The binder covers a mostly helical face of a phosphopantetheine binding protein from Streptomycetaceae. Hydrophobic side chains lie exposed along this face, bordered by charged and polar ones, some of them in neighbouring loops.

Target sequence: MRSDDFGALVAEQLAAMLDELGGPALSPAEILGDERTRNRDLTELGLGSLDWMRLAVRIGNETGLELPQSALVDQGSRTVAGWARALAAVAEPGAPAR

The starting design is a nanobody: QVQLVESGGGLVQAGGSLRLSCAASGFTSSIYIMAWFRRAPGKEREFVAAIRDSSGSAFYTDSVKGRFTISRDHAKNTVSLQMNSLRPEDTAVYYCAALARDLGSGSNRLSEYWGQGTRVTVSA

Folding the sequences together gives this model.
């Protein structure tokens, strides 16, 4: 699975969760195709206090990878795009920091 | 019936310490995460610390990093938050939360559980 595939995986899991919660009806294609949506904080897309942690657990179960702390708590990082980048980084251990 | 019960809140002087504890009971399935959140007066509930049950790894919001330590005791089925070097801005109601597998429909379904909260007041 390539680094771009992590974006698709995160978007798929987000869309499924939003459907379960009765939130905005966003398809994975709509999420991936809209740069503003990809870069919005997950709490602004209808996820409550614990919902984004639930999403992180599902992604962990699906990928076997653990999102780093920075992806969960740093401002601007808790987004579809941010999590896709973080997963790609942890999937390539020893990659240079930027 | 699933319950999370917090304890250990109280009044403390700035620079002091408190240890919060959360007893989990009634869980029949795997817990994935236990966490602490807090709500200061007039603010929304915010994340403080969490511990992942599978790896034991913990993560913290920046404002508490180095001062707070979350720990999990599987034998007692508790999660604790050791809060050191307390500041007046740490004043809040602290809530225990858990994410656990829902054994009902759907293999990916997770349920969230919240305690009632325990009040921490840090005076100058």
């Amino acid at each position: 699975m390539r680094s771009d595939d992590f974006g698709a995986l995160v978007a798929e899991q987000l869309a499924a969760m939003l459907d379960e919660l009765g939130g905005p009806a966003l398809s994975p294609a709509e999420i991936l195709g809209d740069e503003r949506t990809r870069n919005r904080d997950l709490t602004e897309l209808g996820l409550g206090s614990l919902d984004w942690m639930r999403l992180a657990v599902r992604i962990g179960n699906e990928t076997g990878l653990e999102l780093p702390q920075s992806a969960l708590v740093d401002q601007g990082s808790r987004t579809v795009a941010g999590w896709a980048r973080a997963l790609a980084a942890v999937a390539e251990p020893g990659a240079p920091a930027r | 019936q699933v319950q999370l019960v917090e304890s250990g809140g109280g009044l403390v002087q700035a620079g002091g310490s408190l240890r919060l504890s959360c007893a989990a009971s009634g869980f029949t399935s795997s817990i994935y995460i236990m966490a602490w959140f807090r709500r200061a007066p007039g603010k929304e509930r915010e994340f403080v610390a969490a511990i992942r049950d599978s790896s034991g790894s913990a993560f913290y919001t920046d404002s508490v990093k180095g001062r707070f330590t979350i720990s999990r005791d599987h034998a007692k089925n508790t999660v604790s938050l050791q809060m050191n070097s307390l500041r007046p801005e740490d004043t809040a109601v602290y809530y225990c939360a858990a994410l656990a597998r829902d054994l009902g429909s759907g293999s990916n379904r997770l349920s969230e559980y919240w305690g009632q909260g325990t009040r921490v007041t840090v005076s100058a």

Numbering runs sequentially along each chain and follows no antibody scheme. At the start, binder framework residues F37, F47 and W114 cover a patch around target L50 and M53. Of the binder's three loops, CDR1 meets target M53 and V57, CDR2 reaches E66, Q69 and L72, and CDR3 lies over L50 and R54.

All structures and binding outcomes here are computer predictions, with nothing measured. Each mutant carries one or two swaps made on the baseline, the best design so far, and is compared with it.

## Mutant 1: S57R

Binder S57, in CDR2, hydrogen bonds to target E66. Which way does binding move with S57R?

Prediction: Downward, and the baseline stays. The mutant has no reliable pose, so contacts cannot explain the decline. Placing a positive charge near an acidic residue is apparently not enough.

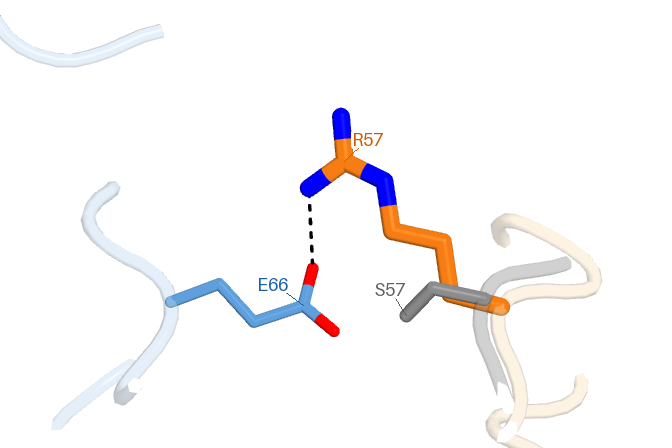
S57R beside target E66, with the old side chain in gray, the new one in orange and the target's residues in blue. The close-ups each come from a single predicted structure, whose polar contacts are dashed; some don't hold up in repeat predictions, and the text doesn't count them.

## Mutant 2: Y32Q+R109Y

Binder Y32, in CDR1, rests on target V57, while R109, in CDR3, has no lasting contact. Does Y32Q+R109Y give the target a stronger partner?

Prediction: Yes, a stronger one, which becomes the baseline. Q32 still meets target V57, and Y109 makes no steady contact. The backbone of binder A58 gains a hydrogen bond to target Q69, and target V73 passes from binder F47 to F59. The interface may settle differently, but neither swap can be credited alone.

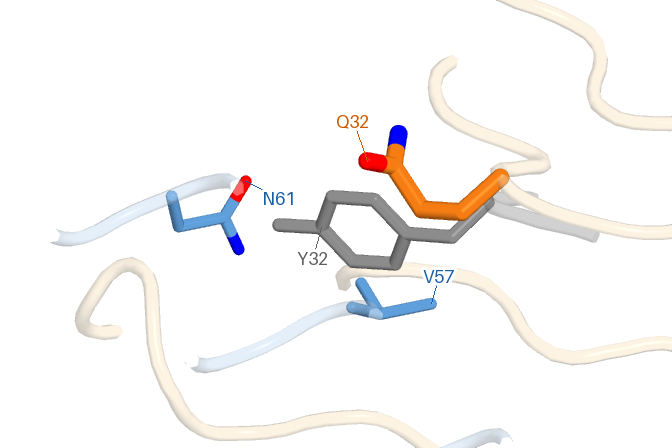
Y32Q with target V57 and N61.

## Mutant 3: F59S+S107N

Binder F59, in CDR2, nestles among target W52, M53, Q69, L72 and V73, while S107, in CDR3, grazes target N61. Is the target held more firmly with F59S+S107N?

Prediction: No, far less firmly, and both swaps are dropped. No dependable pose emerges. Serine cannot fill the space of a phenyl ring, which is a plausible cause, although S107N may contribute.

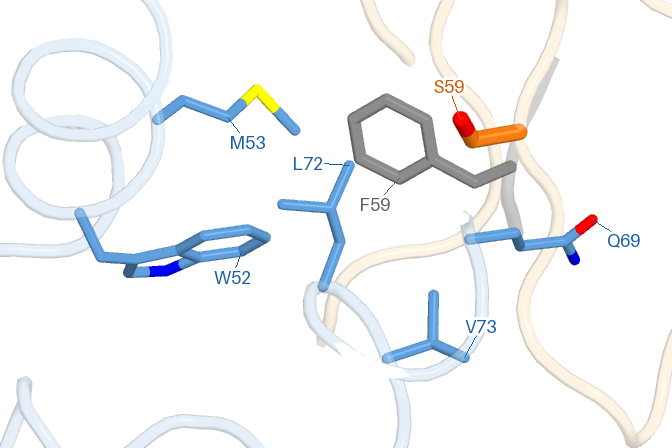
F59S among target W52, M53, Q69, L72 and V73.

## Mutant 4: Q32E+R52F

Binder Q32 lies against target V57. R52, in CDR2, forms a salt bridge with target E66 and hydrogen bonds to the backbone of target L67. In which direction does Q32E+R52F shift binding?

Prediction: Sharply downward, so the baseline holds. E32 keeps its contact, but F52 lies against target W52, and binder F37, A58 and F59 each lose an interaction. A phenyl ring cannot replace arginine's polar bonds, which may matter, as may the new charge on E32.

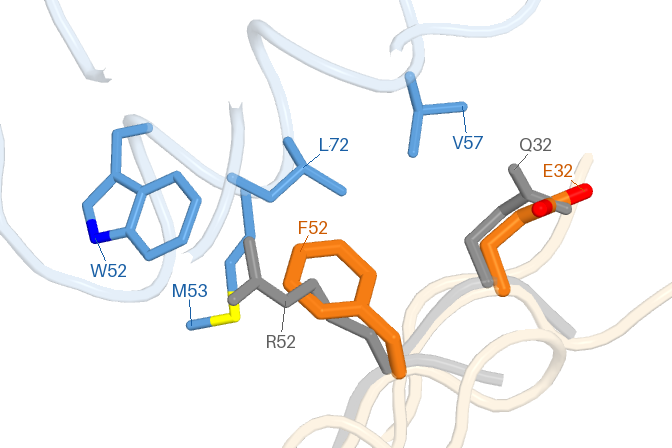
R52F and Q32E near target W52, M53, V57 and L72, with the old binder laid onto the new pose.

## Mutant 5: I33L+F59I

Binder I33, in CDR1, touches target M53 and V57, and binder F59 touches target W52, M53, Q69, L72 and V73. Does I33L+F59I make a stronger partner?

Prediction: Yes, and it is the new baseline. L33 keeps both neighbours, while I59 retains only target Q69 and L72. Binder Q32 gains a hydrogen bond to target N61, and the backbone bond to target Q69 moves from binder A58 to Y60. Leucine's different branching may seat CDR1 better, though this pair alone cannot separate the swaps.

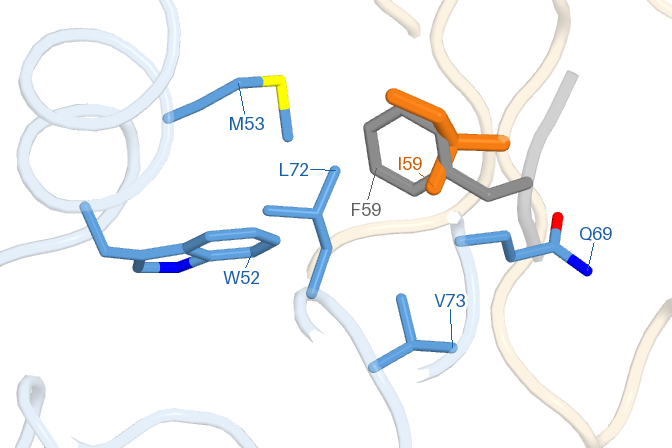
F59I with target W52, M53, Q69, L72 and V73.

## Mutant 6: R52Y+A58L

In CDR2, R52 bonds to target E66 and L67, while A58 only brushes target Q69. Does R52Y+A58L tighten the hold on the target?

Prediction: No, the hold is about as firm, and the baseline is kept. Y52 leans on target E66 without arginine's bonds, L58 remains marginal, and binder N108 stops packing against target R58. The salt bridge thus seems replaceable, perhaps because tyrosine still covers E66 with a polar-tipped side chain.

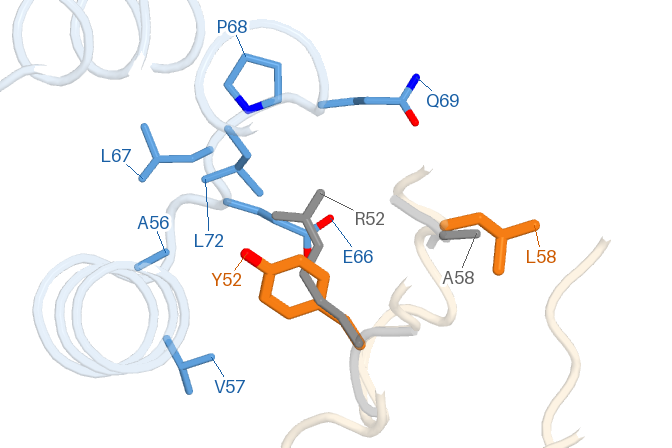
R52Y and A58L near target V57, E66, L67, Q69 and L72.

## Mutant 7: S57N+N108D

Binder S57 hydrogen bonds to target E66. N108, in CDR3, lies against target R58, bonds to it through the backbone, and also hydrogen bonds to target E62. Where does S57N+N108D take binding?

Prediction: Steeply downward, and the mutant is set aside. N57 preserves the bond to target E66, but D108 scarcely reaches target R58 and loses E62. Repulsion between the aspartate and that glutamate is a reasonable, unproven explanation.

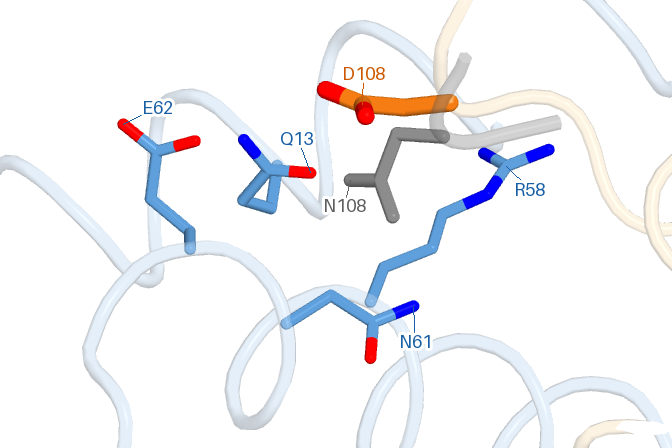
N108D with target Q13, R58, N61 and E62.

## Mutant 8: I59Y+S111N

Binder I59 sits on target Q69 and L72, while S111, in CDR3, has no regular contact. Is I59Y+S111N a stronger partner than the baseline?

Prediction: No, a much weaker one, and it is discarded. Y59 keeps both contacts and adds a hydrogen bond to target E66, while N111 stays unengaged. However, binder R52 loses its bond to target L67, and binder Y60 its bond to target Q69. Accommodating the hydroxyl may pull CDR2 out of position.

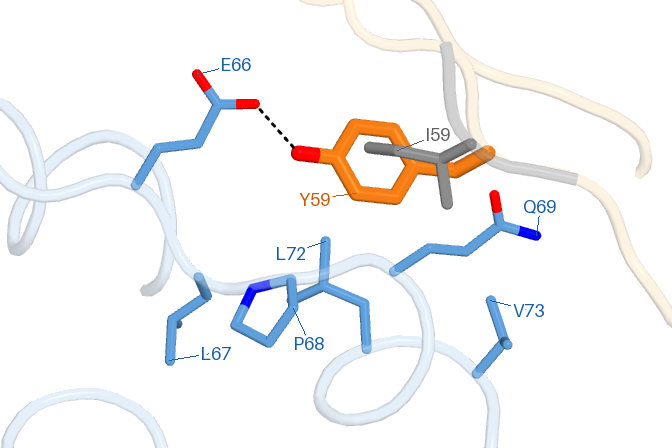
I59Y beside target E66, L67, Q69, L72 and V73.

## Mutant 9: L33R+A35D

In CDR1, L33 covers target M53 and V57, and A35 just reaches M53. Does L33R+A35D leave the target more firmly bound?

Prediction: No, far less firmly, so the baseline stands. There is no trustworthy pose to inspect. Both swaps put charge near a hydrophobic patch, where shedding water from a charged group is probably costly.

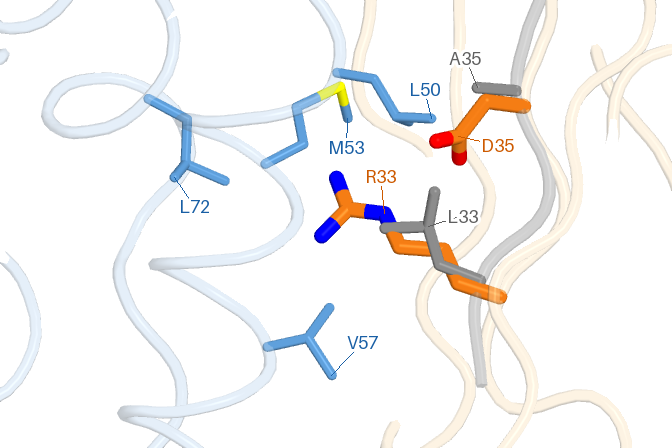
L33R and A35D with target L50, M53, V57 and L72.

## Mutant 10: S57M+S111R

Binder S57 bonds through its hydroxyl to target E66, and binder S111 has no steady partner. Does binding rise or fall with S57M+S111R?

Prediction: It falls, and neither swap is kept. M57 reaches target Q69 and L72, while R111 finds no lasting contact. Binder R52 picks up target V57, but hydrogen bonds to target E62, E66, L67 and Q69 disappear. The added packing seems not to repay those losses.

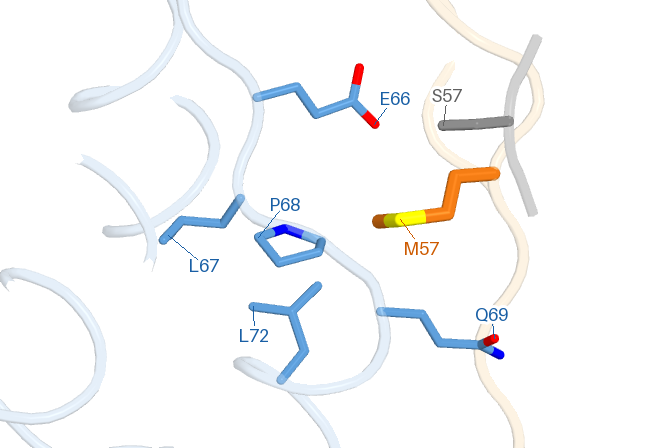
S57M near target E66, L67, P68, Q69 and L72.

## Mutant 11: S55G+L110D

Binder S55, in CDR2, hydrogen bonds to target E66. L110, in CDR3, lies across target R54 and V57, with a backbone bond to R54. Does the target gain a stronger partner in S55G+L110D?

Prediction: No, a far weaker one, which is left behind. G55 loses contact, D110 trades leucine's interactions for a salt bridge with target R58, and binder N108 loses its backbone bond to that arginine. One exposed ion pair probably cannot offset the missing packing and hydrogen bonds.

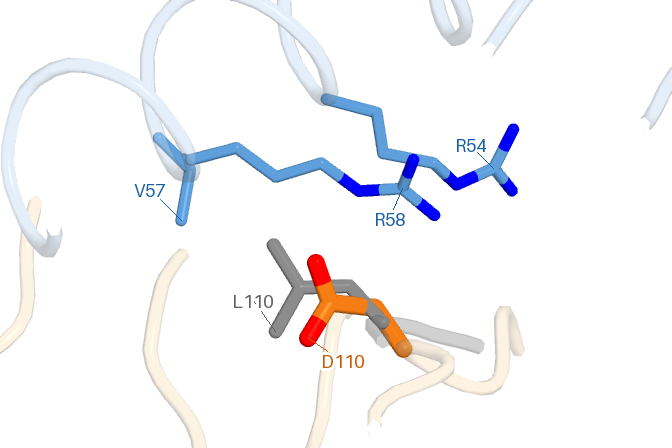
L110D with target R54, V57 and R58.

## Mutant 12: I59N

Binder I59 contacts target Q69 and L72. Is the target bound more firmly with I59N?

Prediction: No, much less firmly, and isoleucine stays. N59 keeps target Q69 but loses L72, and binder N108 no longer bonds to target E62. Since the two side chains are similar in size, this single swap suggests that the site prefers a nonpolar surface.

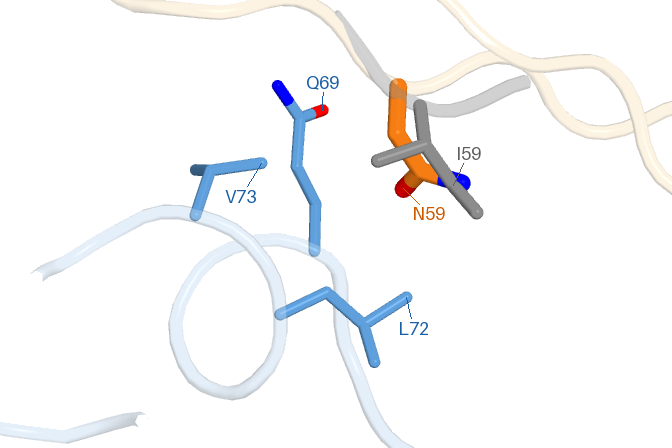
I59N beside target Q69, L72 and V73.

## Mutant 13: I59F

Binder I59, still against target Q69 and L72, now returns to the starting phenylalanine. Which way does I59F move binding?

Prediction: Upward, giving a new baseline. F59 again spans target W52, M53, Q69, L72 and V73. Binder Y60 loses its bond to target Q69, while binder D62 is no longer near the like charge of target D74. Broader hydrophobic contact likely explains the gain. This design differs from mutant 2 only by I33L, so that swap appears helpful in its own right.

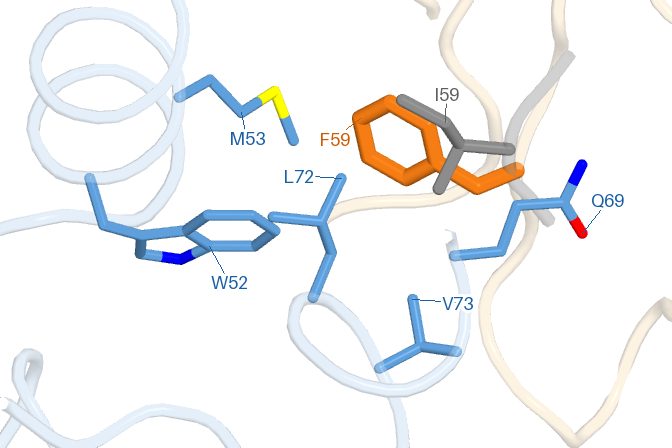
I59F among target W52, M53, Q69, L72 and V73.

## Mutant 14: S54D

Binder S54, in CDR2, lightly touches target E66. Does S54D yield a stronger partner?

Prediction: No, a much weaker one, so serine remains. D54 puts a negative charge beside target E66, and binder R52 loses both its salt bridge and its bond to target L67. Repulsion probably unsettles this polar cluster, even from a position that had little contact.

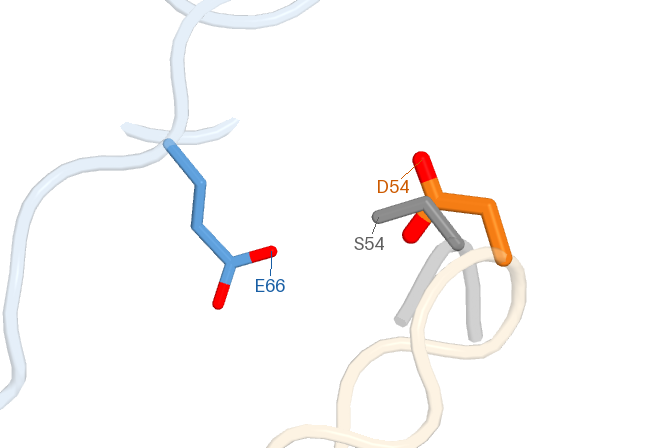
S54D next to target E66.

## Mutant 15: L99Y

Binder L99, in CDR3, fits against target L50, M53 and R54. Does L99Y grip the target more firmly?

Prediction: No, far less firmly, and leucine is retained. Y99 loses target L50. Binder Q32 and N108 lose hydrogen bonds, and L110 loses its packing against target R54, although binder F47 gains target W52. The larger ring may wedge neighbouring contacts apart.

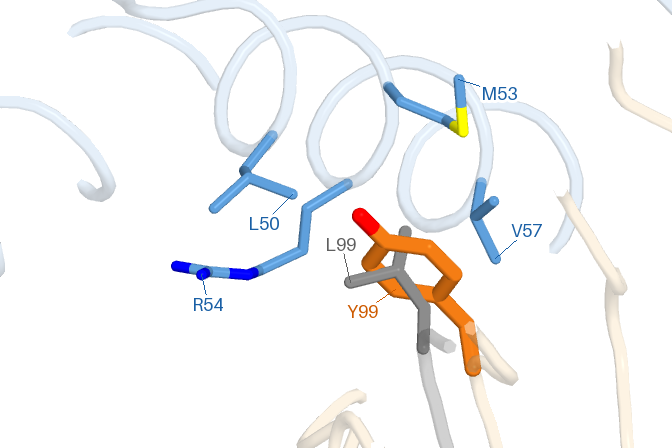
L99Y with target L50, M53, R54 and V57.

## Mutant 16: A97L+L99A

In CDR3, A97 skims target L50, while L99 meets target L50, M53 and R54. How does binding respond to A97L+L99A?

Prediction: It drops sharply, and the baseline is unchanged. The pose is too uncertain to supply an explanation. A cavity at binder position 99, crowding at 97, or both could be responsible.

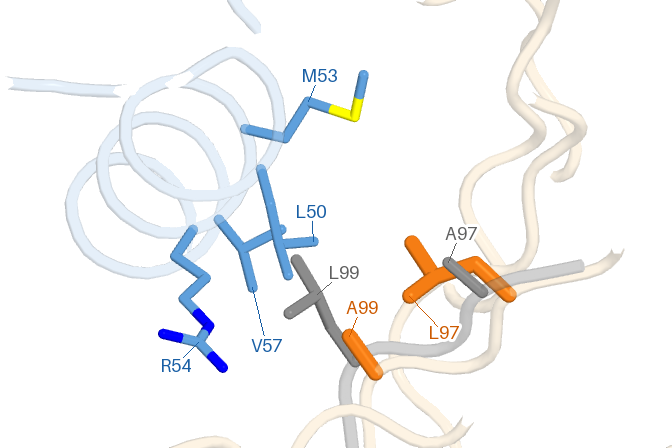
L99A and A97L near target L50, M53, R54 and V57.

## Mutant 17: R52F+A58V

Binder R52 bonds to target E66 and L67, and the backbone of binder A58 bonds to target Q69. Is R52F+A58V a stronger partner for the target?

Prediction: No, a far weaker one, and it is not carried forward. V58 keeps the backbone bond, but F52 leaves target E66 for A56, V57 and L72. Binder F59, L99 and N108 each lose an interaction. Both mutants with F52 abandon E66, whereas the tolerated Y52 stays beside it, hinting that a polar tip matters, though each comes with a second swap.

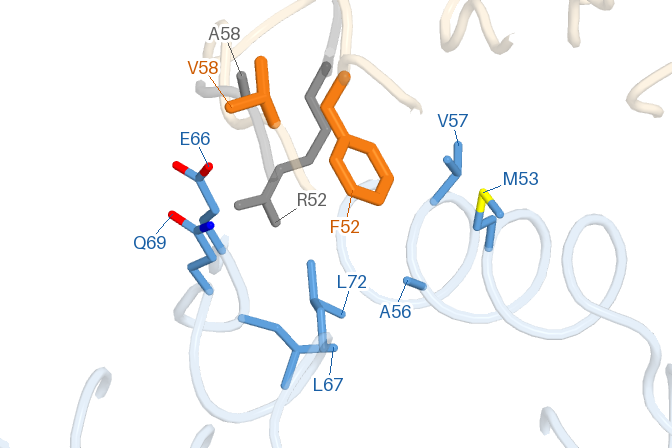
R52F and A58V with target A56, V57, E66, L67, Q69 and L72.

## Mutant 18: Q32Y+L110Y

Binder Q32 touches target V57 and bonds to N61, while binder L110 covers target R54 and V57. Is the target held more firmly with Q32Y+L110Y?

Prediction: No, much less firmly, and the baseline stays. No convincing pose is found. The starting design accommodates Y32, so suspicion falls on the bulk of Y110, or on two rings competing for room near target V57.

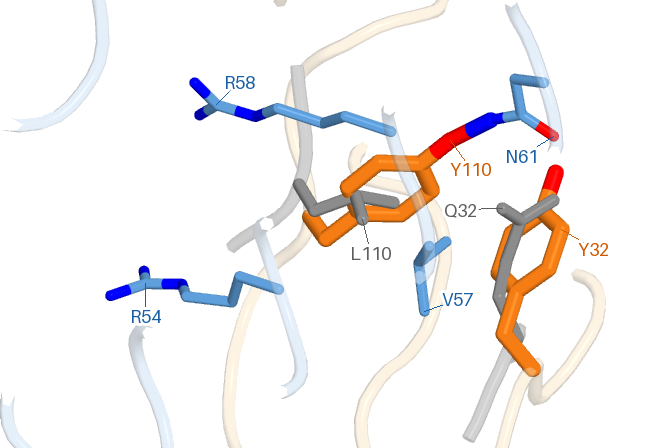
L110Y and Q32Y beside target R54, V57, R58 and N61.

## What does this target want from a binder?

The best design overall is mutant 13, which carries Y32Q+I33L+R109Y relative to the start. It is predicted to bind far better than the starting nanobody, and its interface is modelled with confidence.

Final sequence: QVQLVESGGGLVQAGGSLRLSCAASGFTSSIQLMAWFRRAPGKEREFVAAIRDSSGSAFYTDSVKGRFTISRDHAKNTVSLQMNSLRPEDTAVYYCAALARDLGSGSNYLSEYWGQGTRVTVSA

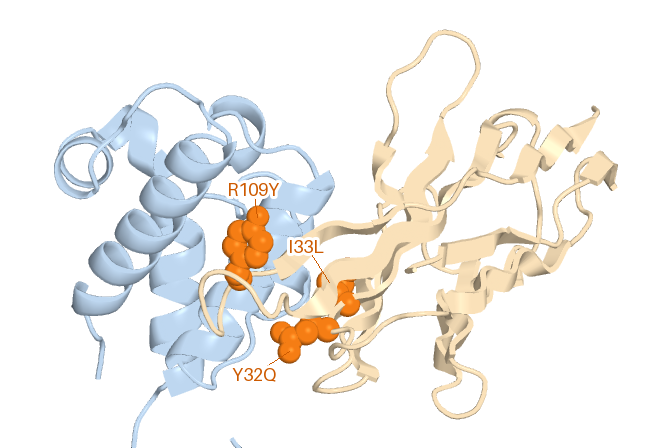
The whole final complex, with the target pale blue, the binder pale orange and the side chains that differ from the start as orange spheres.

The predictions favor closely fitted hydrophobic cover for target L50, M53 and V57. Binder leucines 33, 99 and 110 supply it, alongside the untested framework residues F37, F47 and W114. At binder position 59 they favor phenylalanine, which reaches target W52, L72 and V73, over isoleucine, and isoleucine over asparagine.

Around that core, they favor polar partners. Binder R52, S55 and S57 surround target E66, with tyrosine a possible alternative at 52. Binder Q32 bonds to target N61, binder N108 meets target R58, and binder E112, also untested, pairs with target R54.

They disfavor asparagine at binder position 59, tyrosine at 99, and an acidic residue at 54, beside target E66. With less certainty, because the swaps come in pairs, they also disfavor charge at 33, 35, 108 or 110, phenylalanine at 52, serine or tyrosine at 59, and tyrosine at 110. A new salt bridge or hydrogen bond brings no predicted benefit here when several established contacts are lost with it.